Client: The target is the anti-anti-sigma regulatory factor SpoIIAA from the Chlorobium/Pelodictyon group: MEFSVDTSAGVRVGVAILPERIDAASCAELQAAAAGWLKQTANLVFDCSGLDFIDSSGLGVLVSTLRKTIEQDGDLKLACLGMKASMLMELTKAKRLFSIHPDAVSAIAAFHGGVRQ

The starting antibody Fv is: VH: DVQLQESGPSLVKPSQTLSLTCSVTGDSFTSGYRSWIRKFPGNRLEYMGFVVYRERAYYNPSLKSRISITRDTSKNQYYLDLNSVTTEDTATYYCANESLEYWGQGTLVTVSA VL: DIVLTQSPATLSVTPGNSVSLSCRASQSIISELHWYQQKSHESPRLLIKYAFTRDSGIPSRFSGSGSGTDFTLSINSVETEDFGMYFCQQSNGWHITFGGGTKLEIK

Predicted starting complex, target first:
């Protein structure tokens, strides 16, 4: 998983490129990585452009990571959400919980002037 | 010093909407999320959901579409609405902060005809 | 959902003795397990967060251990104010869940 810090929005924004698959077998790796990323910044973007499959275990890691960003006065934004992941978000009613953006550039820009609003 | 206080009716009739308010002192409206939890007779705890800003909320699937959690940052308050209640919704209702470290004192709501 | 199973359901102990309370998760929650005490007519009180870290103001006779699926709350030399309900809670999964509780009562 690639991770980089962008400062173009006037705050530190961590951008992580998610792998093709996040399921019960792989979600622990994402959770451990996110713990490390949160030490660098509470403002996270998960780039889902390469994400083809996610299940309820993977969604659980996204929700727990969001809770931790909010606890540190930040946010988790999702970018480039694919059709399968978008459908899971609709079926589980998670759409309202996450800040969802068409691409990473727009997700990063959404931290400018108001991390939470 | 963070304090949370639940308020609302102690008796609600079946099929009505249970509406509770959580008032928060000593904490910022601009940070964190706020939770609702209930404790049934028999000591079973159920996490009901939480609210962030801008209608961003999580609801326990067991409550289906009956639940709504909202907040008013200008009043330092957040709210629970539970629709179409039955006697099985009789419980003590708590509000809490995001770390579940600070809890309100709880308010018992009885659902009875 | 991640089910937390607490055992025993009731534990009778004479003050001064030590006890251990068990919480078992239906799947790994790593160390995202927290312990609460609730006395009659009181709100839950956070004791241990993240499996082993005492919350501020919690006496050192309380300690937590475990990881993955098996967790333990230990109380060394139980005092009379320790009697009440104990709950575990996880924050790892899709939504937060609680265990069914252990009642600690005087023998």
């Amino acid at each position: 998983m690639e991770f980089s810090v962008d400062t173009s929005a006037g705050v530190r924004v961590g951008v992580a490129i998610l792998p093709e698959r996040i399921d019960a077998a792989s979600c622990a790796e994402l959770q451990a990585a996110a713990a490390g990323w949160l030490k660098q910044t509470a403002n996270l973007v998960f780039d889902c452009s390469g994400l083809d499959f996610i299940d309820s275990s993977g969604l659980g890691v996204l929700v727990s990571t969001l809770r931790k960003t909010i606890e540190q006065d930040g946010d988790l934004k999702l970018a480039c959400l694919g059709m399968k992941a978008s459908m899971l978000m609709e079926l589980t009613k998670a759409k309202r919980l996450f800040s969802i953006h068409p691409d990473a550039v727009s997700a990063i820009a959404a931290f400018h002037g108001g991390v939470r609003q | 010093d963070v304090q949370l206080q639940e308020s609302g009716p102690s008796l609600v009739k079946p099929s009505q909407t249970l509406s509770l308010t959580c008032s928060v002192t000593g904490d910022s409206f601009t940070s964190g999320y706020r939770s609702w939890i209930r404790k049934f007779p028999g000591n079973r705890l159920e996490y009901m959901g939480f609210v962030v800003y801008r209608e961003r909320a999580y609801y326990n699937p067991s409550l289906k579409s009956r639940i709504s959690i909202t907040r008013d940052t200008s009043k330092n308050q957040y709210y629970l609405d539970l629709n179409s209640v039955t006697t099985e919704d009789t419980a003590t209702y708590y509000c809490a902060n995001e770390s579940l470290e600070y809890w309100g004192q709880g308010t018992l709501v009885t659902v009875s005809a | 959902d991640i089910v937390l199973t607490q055992s025993p359901a009731t534990l009778s102990v004479t003050p001064g003795n030590s006890v251990s309370l068990s919480c078992r998760a239906s799947q790994s929650i790593i160390s995202e397990l927290h312990w609460y005490q609730q006395k009659s007519h009181e709100s839950p009180r956070l004791l241990i967060k993240y499996a082993f870290t005492r919350d501020s103001g919690i006496p050192s006779r309380f300690s937590g251990s475990g990881s993955g699926t098996d967790f333990t709350l230990s109380i060394n030399s139980v005092e009379t104010e320790d009697f009440g309900m104990y709950f575990c809670q996880q924050s790892n999964g899709w939504h937060i869940t609680f265990g069914g509780g252990t009642k600690l009562e005087i023998k």

Consultant: All structures and outcomes here are computed predictions about the interface, not measurements.

Client: Numbering sequentially along the antibody's heavy (H:) and light (L:) chains, do H:Ser31Glu, L:Gly93Ser and L:Ile96Phe undermine the starting design?

Consultant: Yes, severely, with no reliable binding pose predicted. Target residues take no prefix: H:Ser31 grazes Asp73, while L:Gly93 and L:Ile96 lie near Arg67. Glutamate may repel Asp73, and larger side chains may crowd CDR-L3, but these effects cannot be separated.

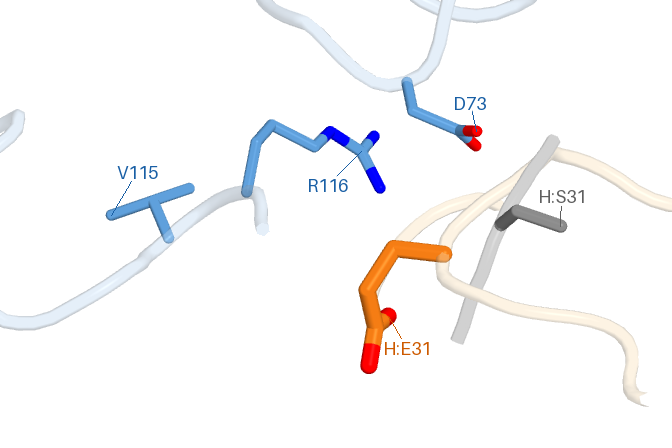
H:Ser31Glu beside target Asp73 and Arg116, with the old side chain gray, the new one orange and target residues blue. The close-ups each come from a single predicted structure, whose polar contacts are dashed; some don't hold up in repeat predictions, and the text doesn't count them.

Client: Do H:Tyr33Arg, H:Tyr53Phe and H:Glu98Asn weaken or strengthen the association?

Consultant: They greatly weaken the predicted association, leaving the mutant's placement uncertain. H:Tyr33 in CDR-H1 rests against Arg67, Ile70 and Glu71 and hydrogen-bonds to Glu71. Arginine would replace that ring with a positive charge near Arg67. The other mutations alter residues touching Arg116 and Glu71, so they may contribute.

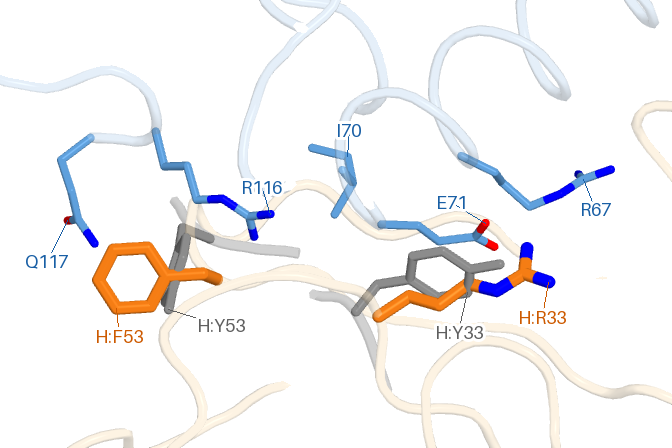
H:Tyr33Arg and H:Tyr53Phe, overlaid on the earlier pose, with target Arg67, Ile70, Glu71 and Arg116.

Client: True or false: H:Ala57Ile, H:Tyr58His and H:Glu98Ser would boost affinity.

Consultant: True, predicted affinity rises, and this becomes the current lead. In CDR-H2, H:Ile57 reaches Arg96 and H:His58 preserves the tyrosine's contact with Leu97. In CDR-H3, serine replaces a glutamate lying against Glu71, possibly easing repulsion. H:Arg56 also gains packing against Leu97, and L:Ile96 against Arg67. No single mutation can take the credit.

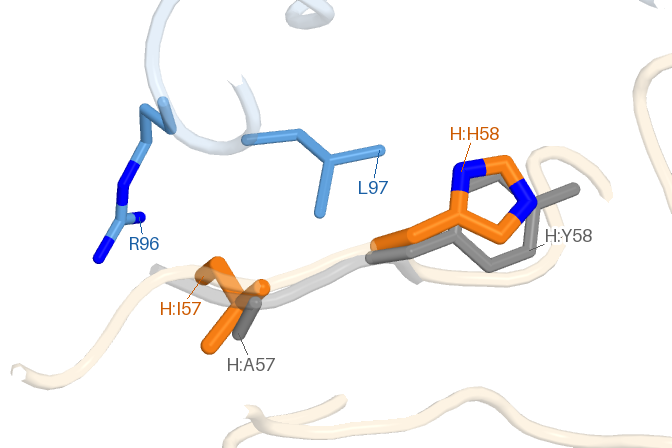
H:Ala57Ile and H:Tyr58His with target Arg96 and Leu97.

Client: Do H:Ser31Lys, L:Phe52Ser and L:Asn92Phe undermine what the current lead does well?

Consultant: No, the mutant is predicted to keep pace, though it is not adopted. H:Lys31 turns a hydrogen bond with Asp73 into a salt bridge, and L:Phe92 trades a hydrogen bond with Gln31 for nonpolar contact with Val61. Neither L:Phe52 nor its replacement steadily touches the target. Lost packing at H:Ile57 and H:His58 may offset the gains.

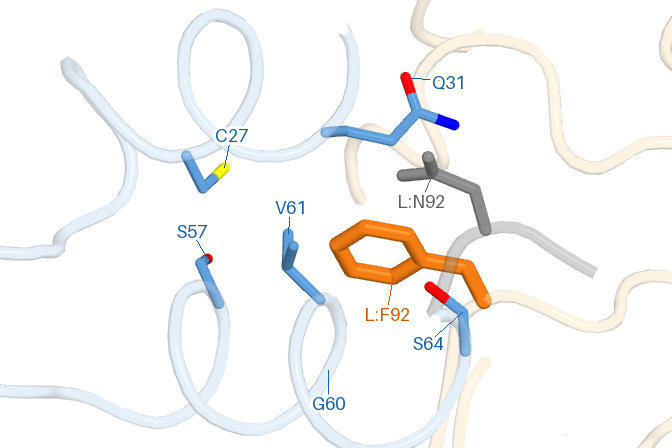
L:Asn92Phe with target Gln31, Ser57, Gly60 and Val61.

Client: Is the association weaker or stronger with H:Ser31His, H:His58Phe and H:Ser98Arg?

Consultant: Far weaker in the prediction, which settles on no dependable complex. In the lead, H:Ser31 hydrogen-bonds to Asp73, H:His58 contacts Leu97, and H:Ser98 brushes Glu71. Arginine looks complementary to Glu71 but may be too bulky; the contacts leave the cause open.

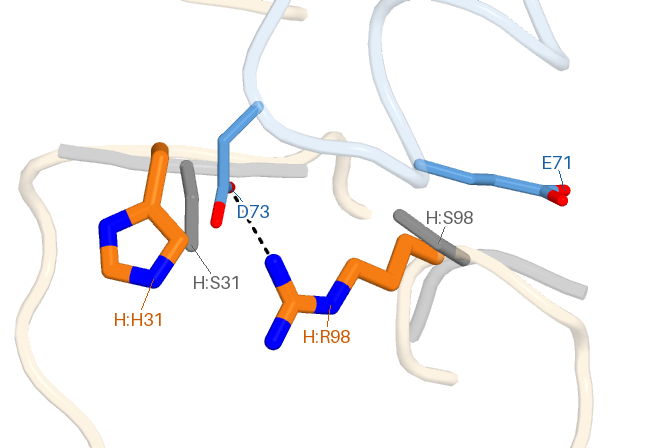
H:Ser31His and H:Ser98Arg with target Glu71 and Asp73.

Client: True or false: H:Tyr33Arg, H:Phe50Tyr and L:Tyr50Glu would raise affinity.

Consultant: False; predicted affinity drops sharply, and the pose is unresolved. H:Tyr33 and H:Phe50 both lie against Arg67 in the lead, so adding a positive charge and a hydroxyl may disturb its aromatic surroundings. L:Tyr50 only skims Lys68, and a complementary charge there does not rescue the combination.

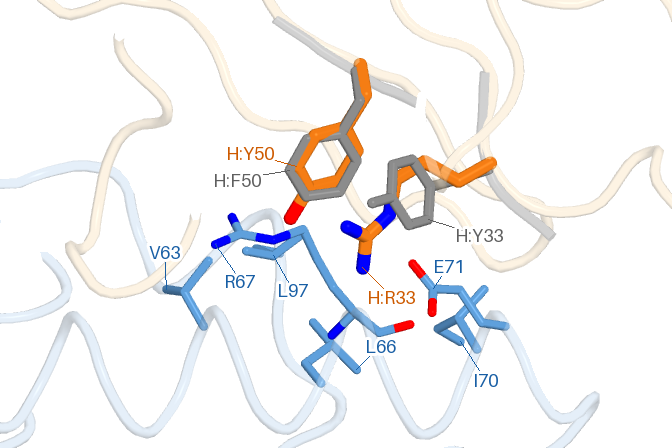
H:Tyr33Arg and H:Phe50Tyr, overlaid on the earlier pose, with target Arg67, Ile70, Glu71 and Leu97.

Client: Do H:Ser98Thr, L:Tyr50Lys and L:Gly93Leu undermine the current lead?

Consultant: Yes, predicted binding is much poorer, with no trustworthy pose. The backbone of L:Gly93 hydrogen-bonds to Arg67, a close approach that leucine could obstruct. L:Lys50 might also repel Lys68, while threonine adds a branch near Glu71.

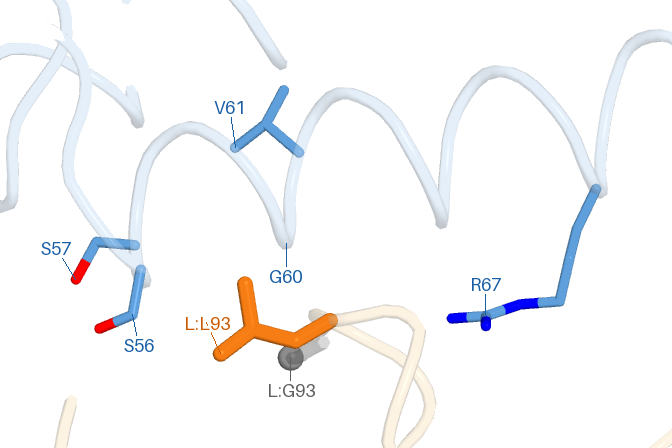
L:Gly93Leu, overlaid on the earlier pose, with target Gly60, Val61 and Arg67.

Client: Do H:Tyr53Asn, L:Glu32Met and L:Asn92Ile loosen or tighten binding?

Consultant: They are predicted to loosen it greatly, and the mutant cannot be placed reliably. L:Glu32 in CDR-L1 forms a salt bridge with Lys68, and both it and L:Asn92 hydrogen-bond to Gln31. Nonpolar replacements cannot sustain that network. H:Tyr53 has no steady contact in the lead, making it a less likely cause.

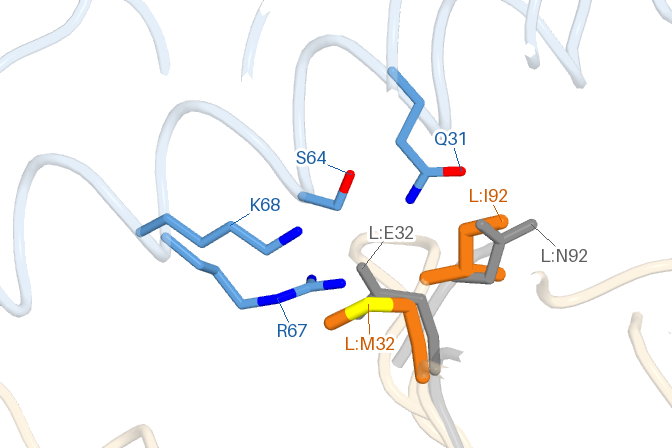
L:Asn92Ile and L:Glu32Met, overlaid on the earlier pose, with target Gln31, Ser64 and Lys68.

Client: True or false: H:Ser31Asn and H:Arg56Asn would improve affinity.

Consultant: False; computed affinity falls steeply, without a convincing pose. H:Arg56 forms a salt bridge with Asp75, lies against Leu97 and hydrogen-bonds to its backbone. Asparagine is uncharged and probably too short to substitute, although disturbing the H:Ser31 bond to Asp73 could matter too.

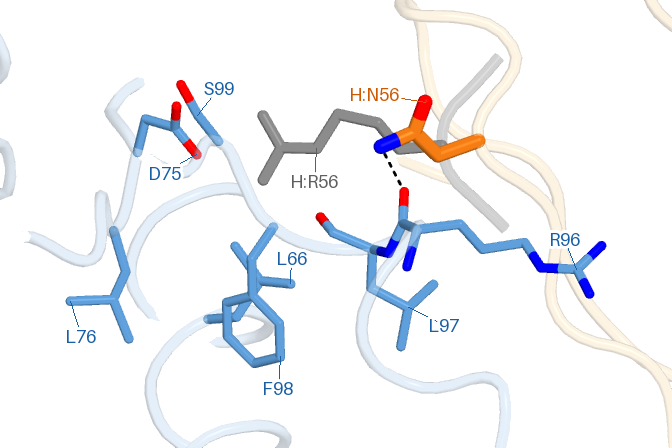
H:Arg56Asn with target Asp75, Leu97 and Phe98.

Client: Do L:Ser31Asn and L:Trp94Leu undermine the current lead?

Consultant: No, they are predicted to build on it, and both carry forward. L:Asn31 hydrogen-bonds to Gln31, where serine has no steady contact. L:Leu94 retains the tryptophan's packing against Leu59, Val63 and Thr92, suggesting that a smaller hydrophobic group suffices. The gain comes despite losing the contact with Ala94, the L:Asn92 bond to Gln31 and the H:His58 packing against Leu97.

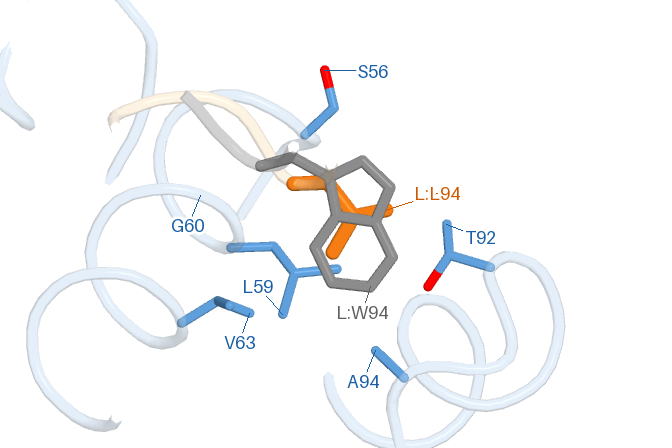
L:Trp94Leu with target Leu59, Val63, Thr92 and Ala94.

Client: Do H:Ser31Ile, H:Arg56Trp and H:Ser98Asp weaken or strengthen the association?

Consultant: They weaken the modelled association greatly. H:Ile31 gives up the hydrogen bond to Asp73. H:Trp56 still meets Leu97 and bonds to the Arg96 backbone, but forfeits the Asp75 salt bridge. H:Asp98 puts a negative charge beside Glu71, and H:Phe50, H:Val52 and H:Ile57 lose packing. Together, these suggest a poorer match to the target's acidic stretch.

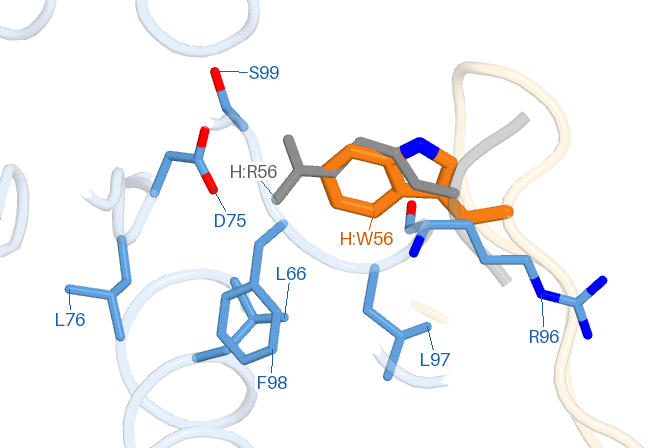
H:Arg56Trp with target Asp75, Arg96 and Leu97.

Client: True or false: H:Tyr33Gly, L:Glu32Met and L:Ile96Phe would boost affinity.

Consultant: False; expected affinity is far lower. Glycine removes the ring covering Arg67, Ile70 and Glu71. Methionine touches Gln31 but loses the hydrogen bonds to Gln31 and Ser64 and the Lys68 salt bridge. L:Phe96 still contacts Arg67, while L:Asn31 and L:Ser91 lose their hydrogen bonds. New heavy-chain bonds to Arg67 and Glu71 apparently cannot compensate.

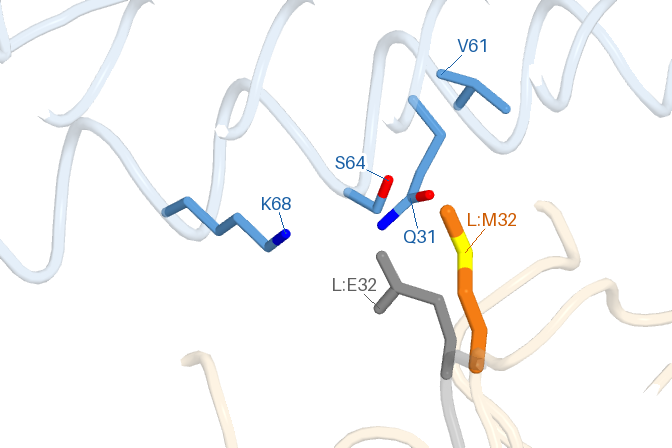
L:Glu32Met with target Gln31, Ser64 and Lys68.

Client: Do H:Ser31Lys, H:Glu55Ser and L:Asn92Phe undermine the current lead?

Consultant: No, they improve predicted binding, and this mutant takes the lead. L:Phe92 settles against Ser57 and Val61, where asparagine makes only glancing contact. H:Lys31 rests against Asp73 in place of a hydrogen bond, H:Ser55 drops a faint contact with Arg96, and H:His58 regains Leu97. The same lysine and phenylalanine bring no gain alongside L:Phe52Ser, so the third mutation or the background may matter. Perhaps L:Asn92 is cheaper to replace once L:Asn31 holds Gln31.

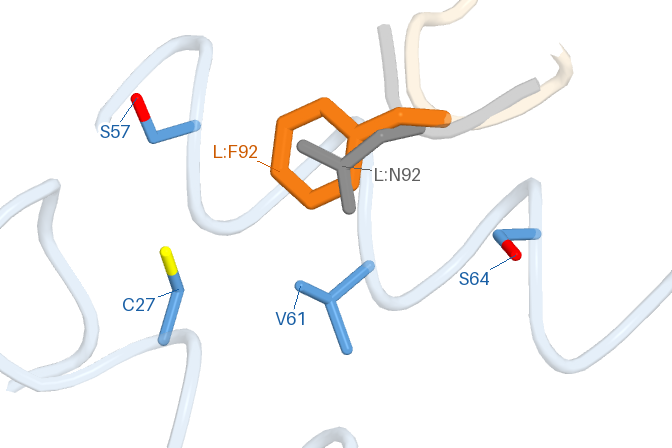
L:Asn92Phe with target Cys27, Ser57, Val61 and Ser64.

Client: Do H:Val52Leu and L:Asn31Val weaken or strengthen binding?

Consultant: Neither, by prediction, so the lead stands. H:Leu52 meets Ile70 as valine does, while L:Val31 cannot hydrogen-bond to Gln31 through its side chain. H:Tyr33 and L:Glu32 also lose bonds to Glu71 and Gln31, respectively, but fresh packing against Phe98, Glu71 and Ser64 may balance this.

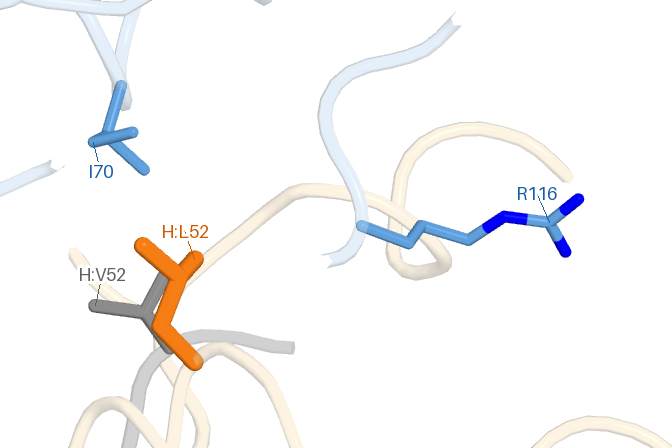
H:Val52Leu with target Ile70 and Arg116.

Client: True or false: H:Tyr53Ile, L:Ile30Val and L:Ser91Ala would increase affinity.

Consultant: False; predicted affinity stays about level, and the lead is unchanged. L:Val30 keeps the contacts with Ala28 and Gln31. L:Ala91 bonds to Arg67 through its backbone, as serine does, so the hydroxyl seems dispensable. H:Tyr53 only brushes Arg116 and Gln117, probably leaving little to lose.

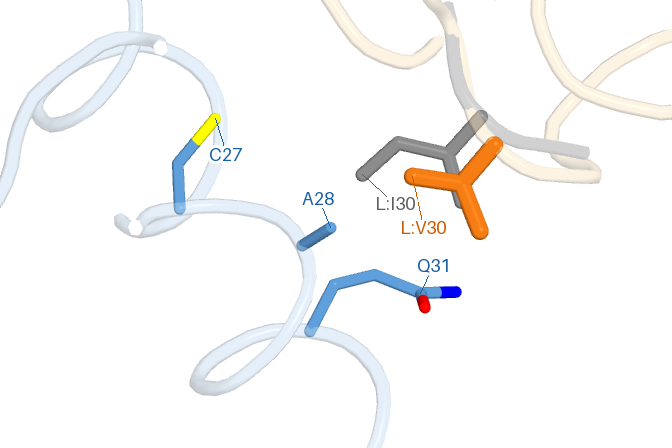
L:Ile30Val with target Cys27, Ala28 and Gln31.

Client: Which design is best overall?

Consultant: The one carrying H:Ser31Lys, H:Glu55Ser, H:Ala57Ile, H:Tyr58His, H:Glu98Ser, L:Ser31Asn, L:Asn92Phe and L:Trp94Leu. Its interface is confidently modelled, and its predicted binding is far better than the starting design's: VH: DVQLQESGPSLVKPSQTLSLTCSVTGDSFTKGYRSWIRKFPGNRLEYMGFVVYRSRIHYNPSLKSRISITRDTSKNQYYLDLNSVTTEDTATYYCANSSLEYWGQGTLVTVSA VL: DIVLTQSPATLSVTPGNSVSLSCRASQSIINELHWYQQKSHESPRLLIKYAFTRDSGIPSRFSGSGSGTDFTLSINSVETEDFGMYFCQQSFGLHITFGGGTKLEIK

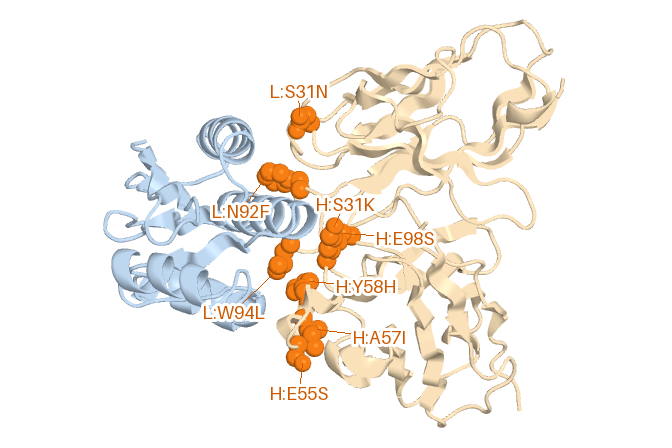
The final complex, with the target pale blue, the binder pale orange and side chains that differ from the start as orange spheres.

Client: What does this target want from a binder?

Consultant: The predictions favor surrounding its helical Arg67 with aromatic H:Tyr33, hydrophobic L:Ile96 and backbone hydrogen bonds from CDR-L3, including compact L:Gly93. They favor complementary charges, H:Arg56 for Asp75 and L:Glu32 for Lys68, plus polar partners for Gln31, though those seem negotiable. Nonpolar side chains complete the interface: H:Phe50 on Leu97, H:Val52 on Ile70, L:Phe92 on Val61 and L:Leu94 on Val63. Beside Glu71, they favor small, neutral H:Ser98.

They disfavor removing the H:Tyr33 ring or either salt bridge, enlarging L:Gly93, and placing acids beside Glu71 or Asp73. Because every mutant combines mutations, each single-position preference remains an inference.